# Substitutions in a minibinder against a SiaC family protein

The starting design was an 80-residue minibinder that set two helices and their connecting loop against a SiaC family regulatory phosphoprotein domain-containing protein from Bacteroidota. All structures and binding outcomes described here were computed rather than measured.

Target sequence: MQNLFIEGTDTTPLIDFYTNGKLLIKGRSLPEDVHKFYEPVFYWIKKLEAETVKFDVKMEYINTSSTKKILNLLIELENNTNIKNIEINWFYEDDDFDMLDLGEMYEINLERSTFTLIETVDLF

Starting design: GEEERLEELKEDLQVIRNKIERALDTPDVPRYLKKLRRNLSFLEVAAKGLKPENGEEIRKTVEELREKVDKIEEEYKASQ

Predicted structure:
Amino acid sequence: MQNLFIEGTDTTPLIDFYTNGKLLIKGRSLPEDVHKFYEPVFYWIKKLEAETVKFDVKMEYINTSSTKKILNLLIELENNTNIKNIEINWFYEDDDFDMLDLGEMYEINLERSTFTLIETVDLF
Amino acid sequence: GEEERLEELKEDLQVIRNKIERALDTPDVPRYLKKLRRNLSFLEVAAKGLKPENGEEIRKTVEELREKVDKIEEEYKASQ
Repeated sequence: MQNLFIEGTDTTPLIDFYTNGKLLIKGRSLPEDVHKFYEPVFYWIKKLEAETVKFDVKMEYINTSSTKKILNLLIELENNTNIKNIEINWFYEDDDFDMLDLGEMYEINLERSTFTLIETVDLF
Repeated sequence: GEEERLEELKEDLQVIRNKIERALDTPDVPRYLKKLRRNLSFLEVAAKGLKPENGEEIRKTVEELREKVDKIEEEYKASQ
């Protein structure tokens, strides 16, 4: 199993995932085909064998179809029985109440992840 | 396919339209409007691969929403 790297574009986020459980998603998500973009990301998460995951989420914009996909990605981490500890760090800019509200919505839908909302200045 | 992509872009633009309609109720109106303009630009870029008539429909909606943002900004400034 290798690290997963997908370079960010204007409409798709950077994916920077390490087999030791250090995960980063950053940028904007409005892909032309949301299923096609995220399929390799789901496949990778299903095979991850790290005991601890630390997932930093730094999103500037998430469109409607990506909102559901990213929640399902977080749930997929919880469904992976290899992973004993899941830390999710949700970064949002101060005054970005839309991104804060989305993070709170994700937190409510997760069962065993430690979900931390991290307010920042000048995240992008 | 293209019809599905077109419908997703329309849905995303409708979400932004709803946010524009409530923008004056946010704690930092100028910053919120700046974010909405930025998000409209992302959607405009996302539409570039569509057939000409479908891309034009999206571009027209983006411009309509930009005009609404401008009007809200004018209303906000007049109230300060």

On the binder's first helix, Arg5 paired with target Glu32, Asp12 hydrogen-bonded to target Asn63 and Thr64, and Lys19 paired with target Asp98. On the second helix, Arg31 and Lys35 faced the target's acidic stretch from Glu93 to Asp98, while Phe42 lay against target Arg28, Leu30, Glu60 and Tyr61. Each trial was compared with the working design, the best one up to that point.

## Trial 1: Leu43Arg

With Leu43Arg in the second helix, the design was expected to be a far weaker binder. The leucine had only grazed target Leu30 and Tyr61, and the variant could not be placed reliably on the target. A long, charged side chain may have fitted poorly beside these hydrophobic residues.

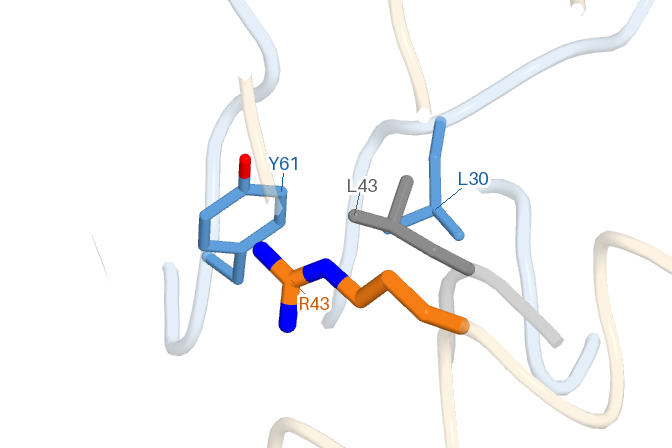
Leu43Arg with target Leu30 and Tyr61, showing the old side chain in gray, the new one in orange and target residues in blue. The close-ups each come from a single predicted structure, whose polar contacts are dashed; only those that persist from model to model count as bonds in the text.

## Trial 2: Asp28Glu

The loop substitution Asp28Glu was expected to give a far stronger binder and entered the working design. The aspartate had sat near the like charge of target Asp95, whereas glutamate rested against target Phe97. Its extra methylene group plausibly eased repulsion while adding packing. Binder Lys35 also switched a salt bridge from target Asp98 to Glu93.

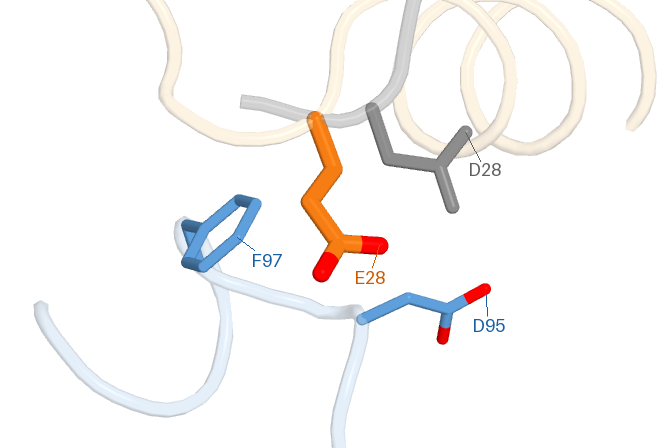
Asp28Glu with target Asp95 and Phe97.

## Trial 3: Arg5Tyr

Arg5Tyr, in the first helix, left predicted binding about the same and was not kept. Like arginine, tyrosine hydrogen-bonded to the backbone of target Leu30 and touched target Glu32. It exchanged a backbone hydrogen bond to target Pro31 for packing, apparently an even trade.

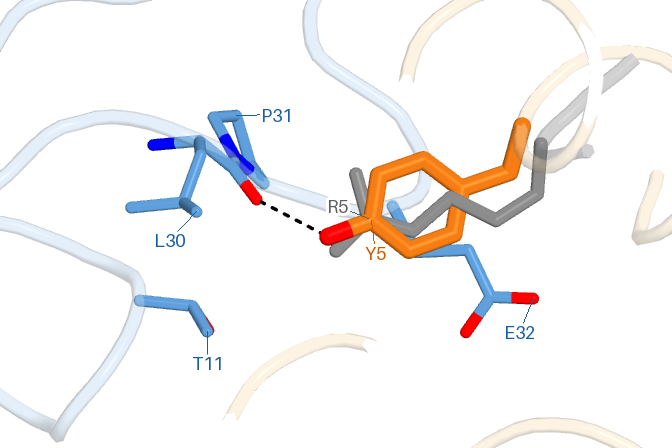
Arg5Tyr with target Thr11, Leu30, Pro31 and Glu32.

## Trial 4: Lys19Phe

Lys19Phe was expected to make a much weaker binder. The ring still touched target Asp98 but could not replace lysine's salt bridge, suggesting that positive charge mattered here. Binder Glu28 also lost contact with target Phe97, and binder Lys35 shifted from target Glu93 back to Asp98.

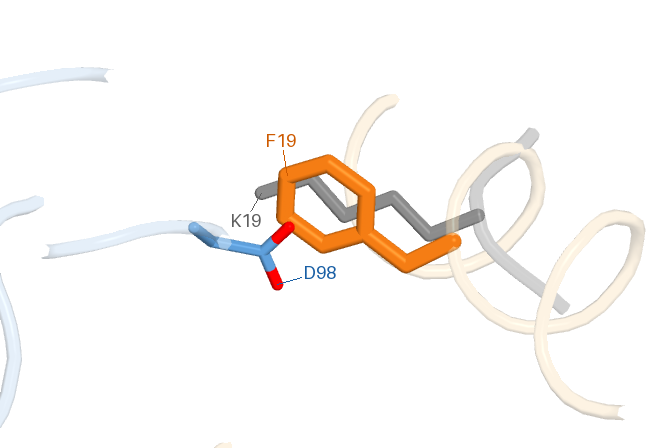
Lys19Phe with target Asp98.

## Trial 5: Leu9Arg, Glu11Ile and Lys19Arg

Together, Leu9Arg, Glu11Ile and Lys19Arg were expected to yield a stronger binder, and all were carried forward. Positions 9 and 11 of the first helix had lacked steady contacts in the working design. Now Arg9 hydrogen-bonded to the backbone of target Leu30, Ile11 leaned on target Thr64, and Arg19 preserved the salt bridge to target Asp98. Binder Arg5 meanwhile lost its hydrogen bonds to the target backbone. No single substitution could be credited.

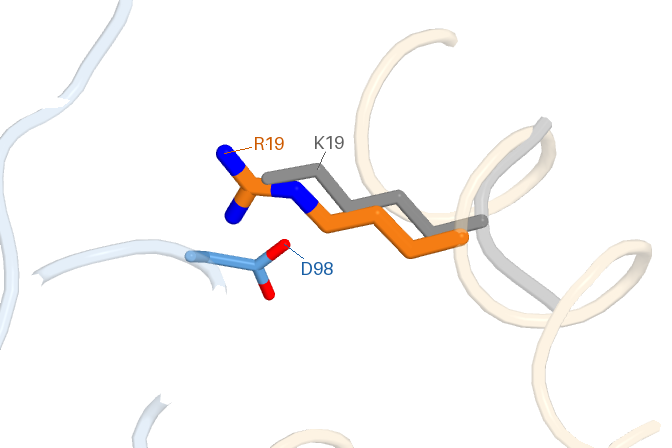
Lys19Arg with target Asp98.

## Trial 6: Lys35Arg

The second-helix variant Lys35Arg was expected to be a stronger binder and became the working design. Lysine had formed salt bridges with target Glu93 and Asp96; arginine kept these and also reached Asp95. Its broad guanidinium group may have engaged the clustered carboxylates with better geometry than a lysine amine.

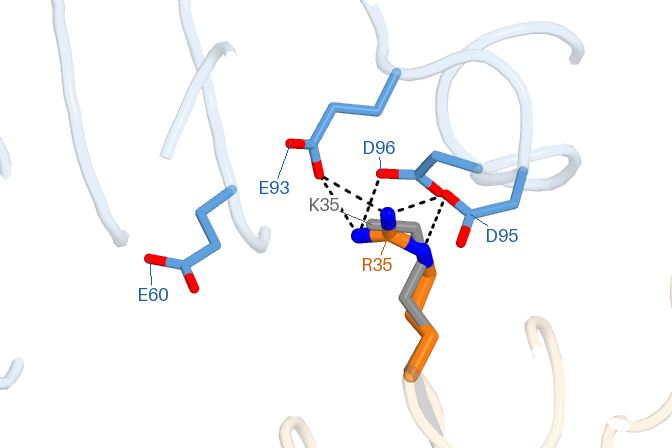
Lys35Arg with target Glu60, Glu93, Asp95 and Asp96.

## Trial 7: Phe42Asp

From Phe42Asp, a weaker binder was expected. Aspartate gained a salt bridge to target Arg28 and touched Leu30, but gave up the ring's packing against target Glu60 and Tyr61. Binder Thr26 and Tyr32 also came away from target Phe97. The new charge pair seemingly could not repay the lost packing.

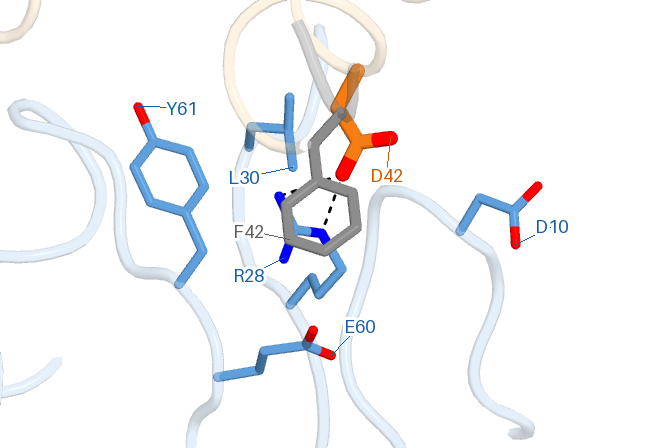
Phe42Asp with target Asp10, Arg28, Leu30, Glu60 and Tyr61.

## Trial 8: Ile16Leu

Ile16Leu made little difference to expected binding, so isoleucine stayed. This first-helix residue had only brushed target Tyr61, and leucine found no lasting contact. A conservative swap at so marginal a contact probably had little to alter.

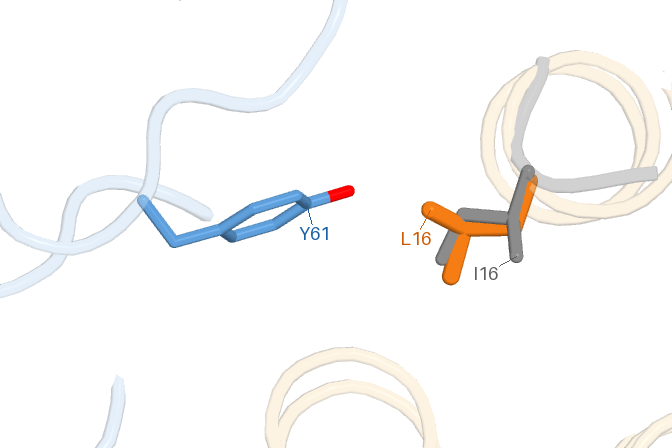
Ile16Leu with target Tyr61.

## Trial 9: Arg19Lys, Glu28Asp and Arg35Thr

The variant combining Arg19Lys, Glu28Asp and Arg35Thr was expected to be a far weaker binder. Lys19 still paired with target Asp98, but Asp28 left target Phe97 and again sat near Asp95. The short, neutral Thr35 lost the salt bridges to target Glu93, Asp95 and Asp96. Earlier single substitutions pointed to positions 28 and 35 as likely causes, though their shares could not be separated.

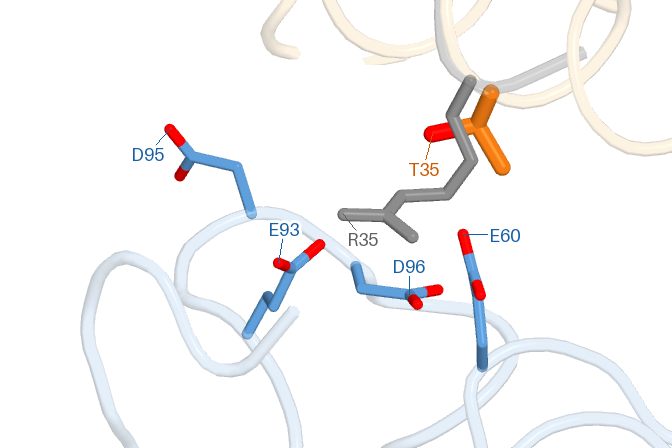
Arg35Thr with target Glu60, Glu93, Asp95 and Asp96.

## Trial 10: Arg5Gln

With Arg5Gln, the design was expected to bind about as well as before, and arginine was retained. By this stage Arg5 merely rested against target Glu32, and glutamine did likewise, so the charge appeared dispensable.

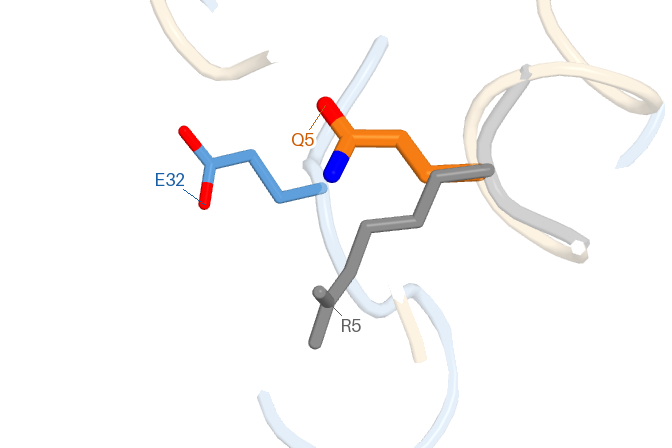
Arg5Gln with target Glu32.

## Trial 11: Asp12Asn

Asp12Asn was expected to produce a far weaker binder. Asparagine kept the hydrogen bonds to target Thr64 and its backbone but lost the one to target Asn63. An amide replaces one accepting oxygen with a donor group and removes the negative charge, so this site probably depended on the carboxylate itself.

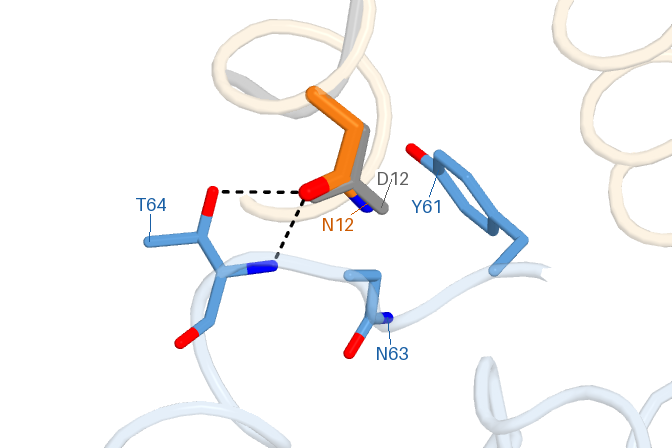
Asp12Asn with target Tyr61, Asn63 and Thr64.

## Trial 12: Arg9Tyr

The Arg9Tyr variant was expected to be a weaker binder. Arginine's hydrogen bond to the backbone of target Leu30 disappeared, and tyrosine found no stable partner, perhaps because its rigid ring could not follow the same path. Binder Asp12 also lost its hydrogen bond to target Asn63, which may have contributed.

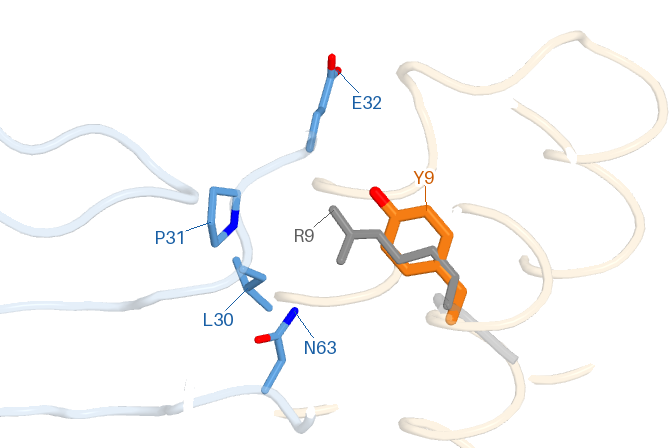
Arg9Tyr with target Leu30, Pro31, Glu32 and Asn63.

## Trial 13: Arg9Leu, Arg35Lys and Asn39His

Combining Arg9Leu, Arg35Lys and Asn39His was expected to give a weaker binder. Leu9 lost the hydrogen bond to target Leu30, and binder Leu43 slipped off that same residue. Lys35 retained arginine's salt-bridge partners, and His39 lay against target Tyr61 as asparagine had. The visible losses centered on target Leu30, but any of the substitutions could have contributed.

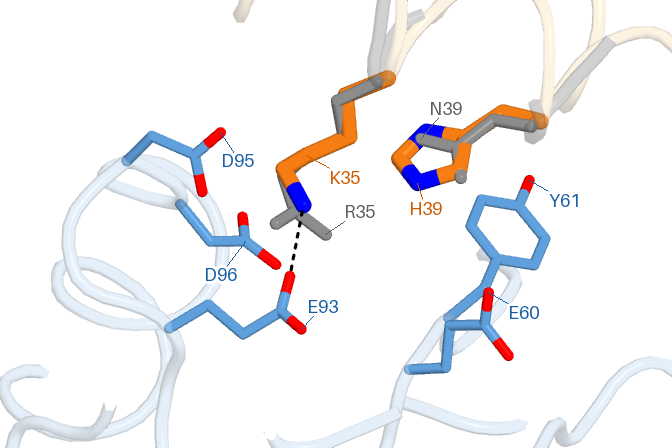
Arg35Lys and Asn39His with target Glu60, Tyr61, Glu93, Asp95 and Asp96.

## Trial 14: Glu8Leu

Glu8Leu, in the first helix, left expected binding essentially unchanged and was set aside. Glutamate had hydrogen-bonded to target Ser65, which leucine scarcely reached. That bond may have been worth little, as is common where water competes for polar groups.

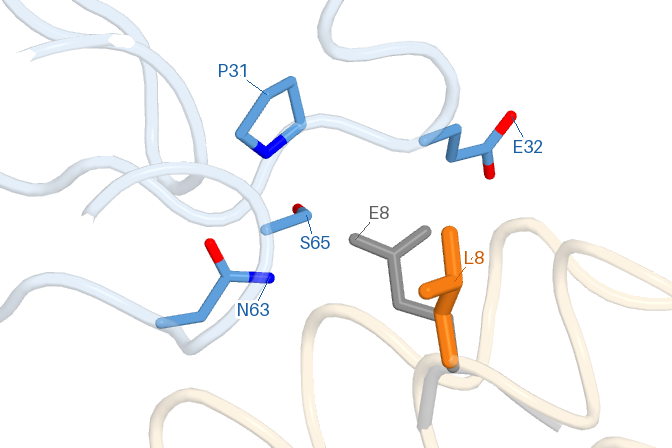
Glu8Leu with target Pro31, Glu32, Asn63 and Ser65.

## Trial 15: Gly49His

Gly49His was expected to make neither a stronger nor a weaker binder, so glycine remained in the second helix. It had hardly met target Glu32, whereas histidine packed against that residue and hydrogen-bonded to it. The contacts did not explain the lack of gain.

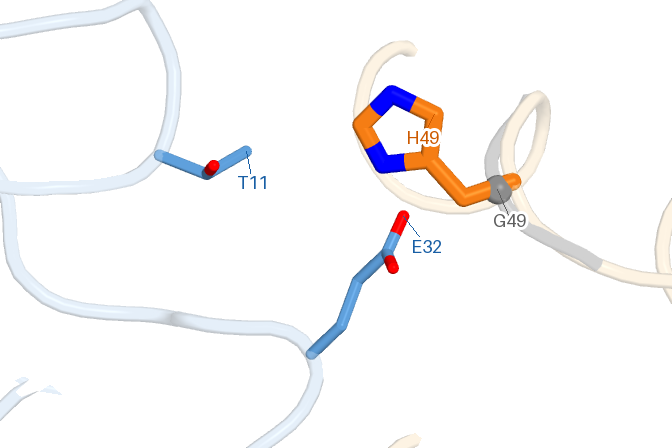
Gly49His with target Thr11 and Glu32.

## Trial 16: Asp12Thr, Arg38Tyr and Phe42Asp

With Asp12Thr, Arg38Tyr and Phe42Asp, a far weaker binder was expected, and no dependable bound arrangement emerged. Asp12 had bonded to target Asn63 and Thr64, Arg38 had paired with target Glu60 and Glu93, and Phe42 had covered target Arg28, Glu60 and Tyr61. Disturbing both helices at once probably removed too much support.

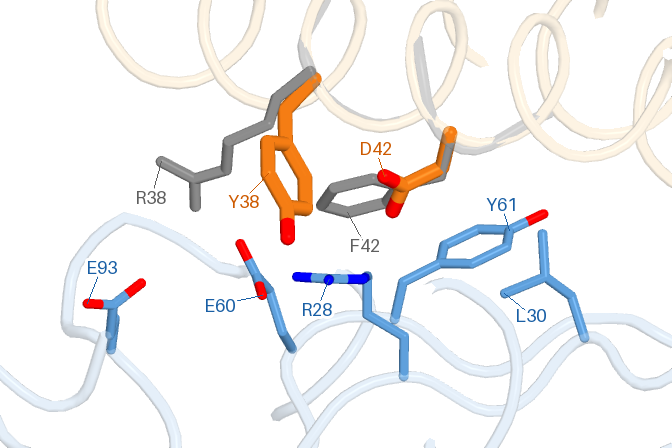
Phe42Asp and Arg38Tyr, laid onto the earlier design's pose, with target Arg28, Leu30, Glu60, Tyr61 and Glu93.

## The final design

The best design overall was the one from trial 6, carrying Leu9Arg, Glu11Ile, Lys19Arg, Asp28Glu and Lys35Arg. It was expected to be a far stronger binder than the starting design, and its interface was predicted with confidence.

Final design: GEEERLEERKIDLQVIRNRIERALDTPEVPRYLKRLRRNLSFLEVAAKGLKPENGEEIRKTVEELREKVDKIEEEYKASQ

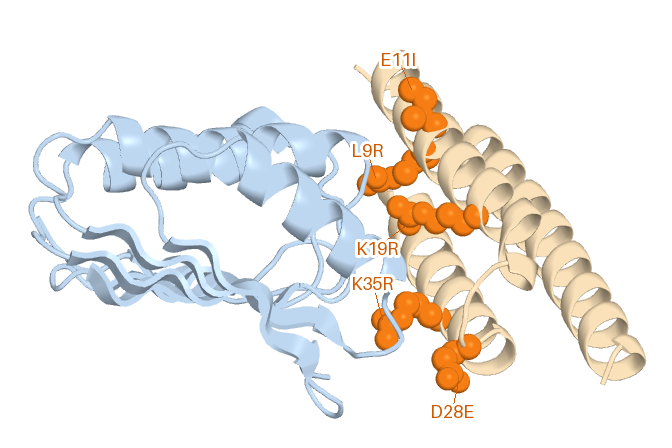
The final complex, with the target in pale blue, the binder in pale orange and side chains that differ from the start as orange spheres.

## What the predictions favored

Along the target's acidic stretch, the predictions favored arginine at binder position 35 and a positive side chain at 19. At binder position 28 they preferred glutamate, which could reach target Phe97, over aspartate. Elsewhere they favored aspartate at 12 for target Asn63 and Thr64, arginine at 9 for the backbone of target Leu30, phenylalanine at 42 against target Tyr61, and leucine at 43.

Binder positions 5, 8, 16 and 49 tolerated the substitutions tried but gained nothing from them. The changes to avoid, as modelled, were removing the charge at 12 or 19, placing tyrosine at 9, and introducing a charged side chain at the hydrophobic positions 42 or 43.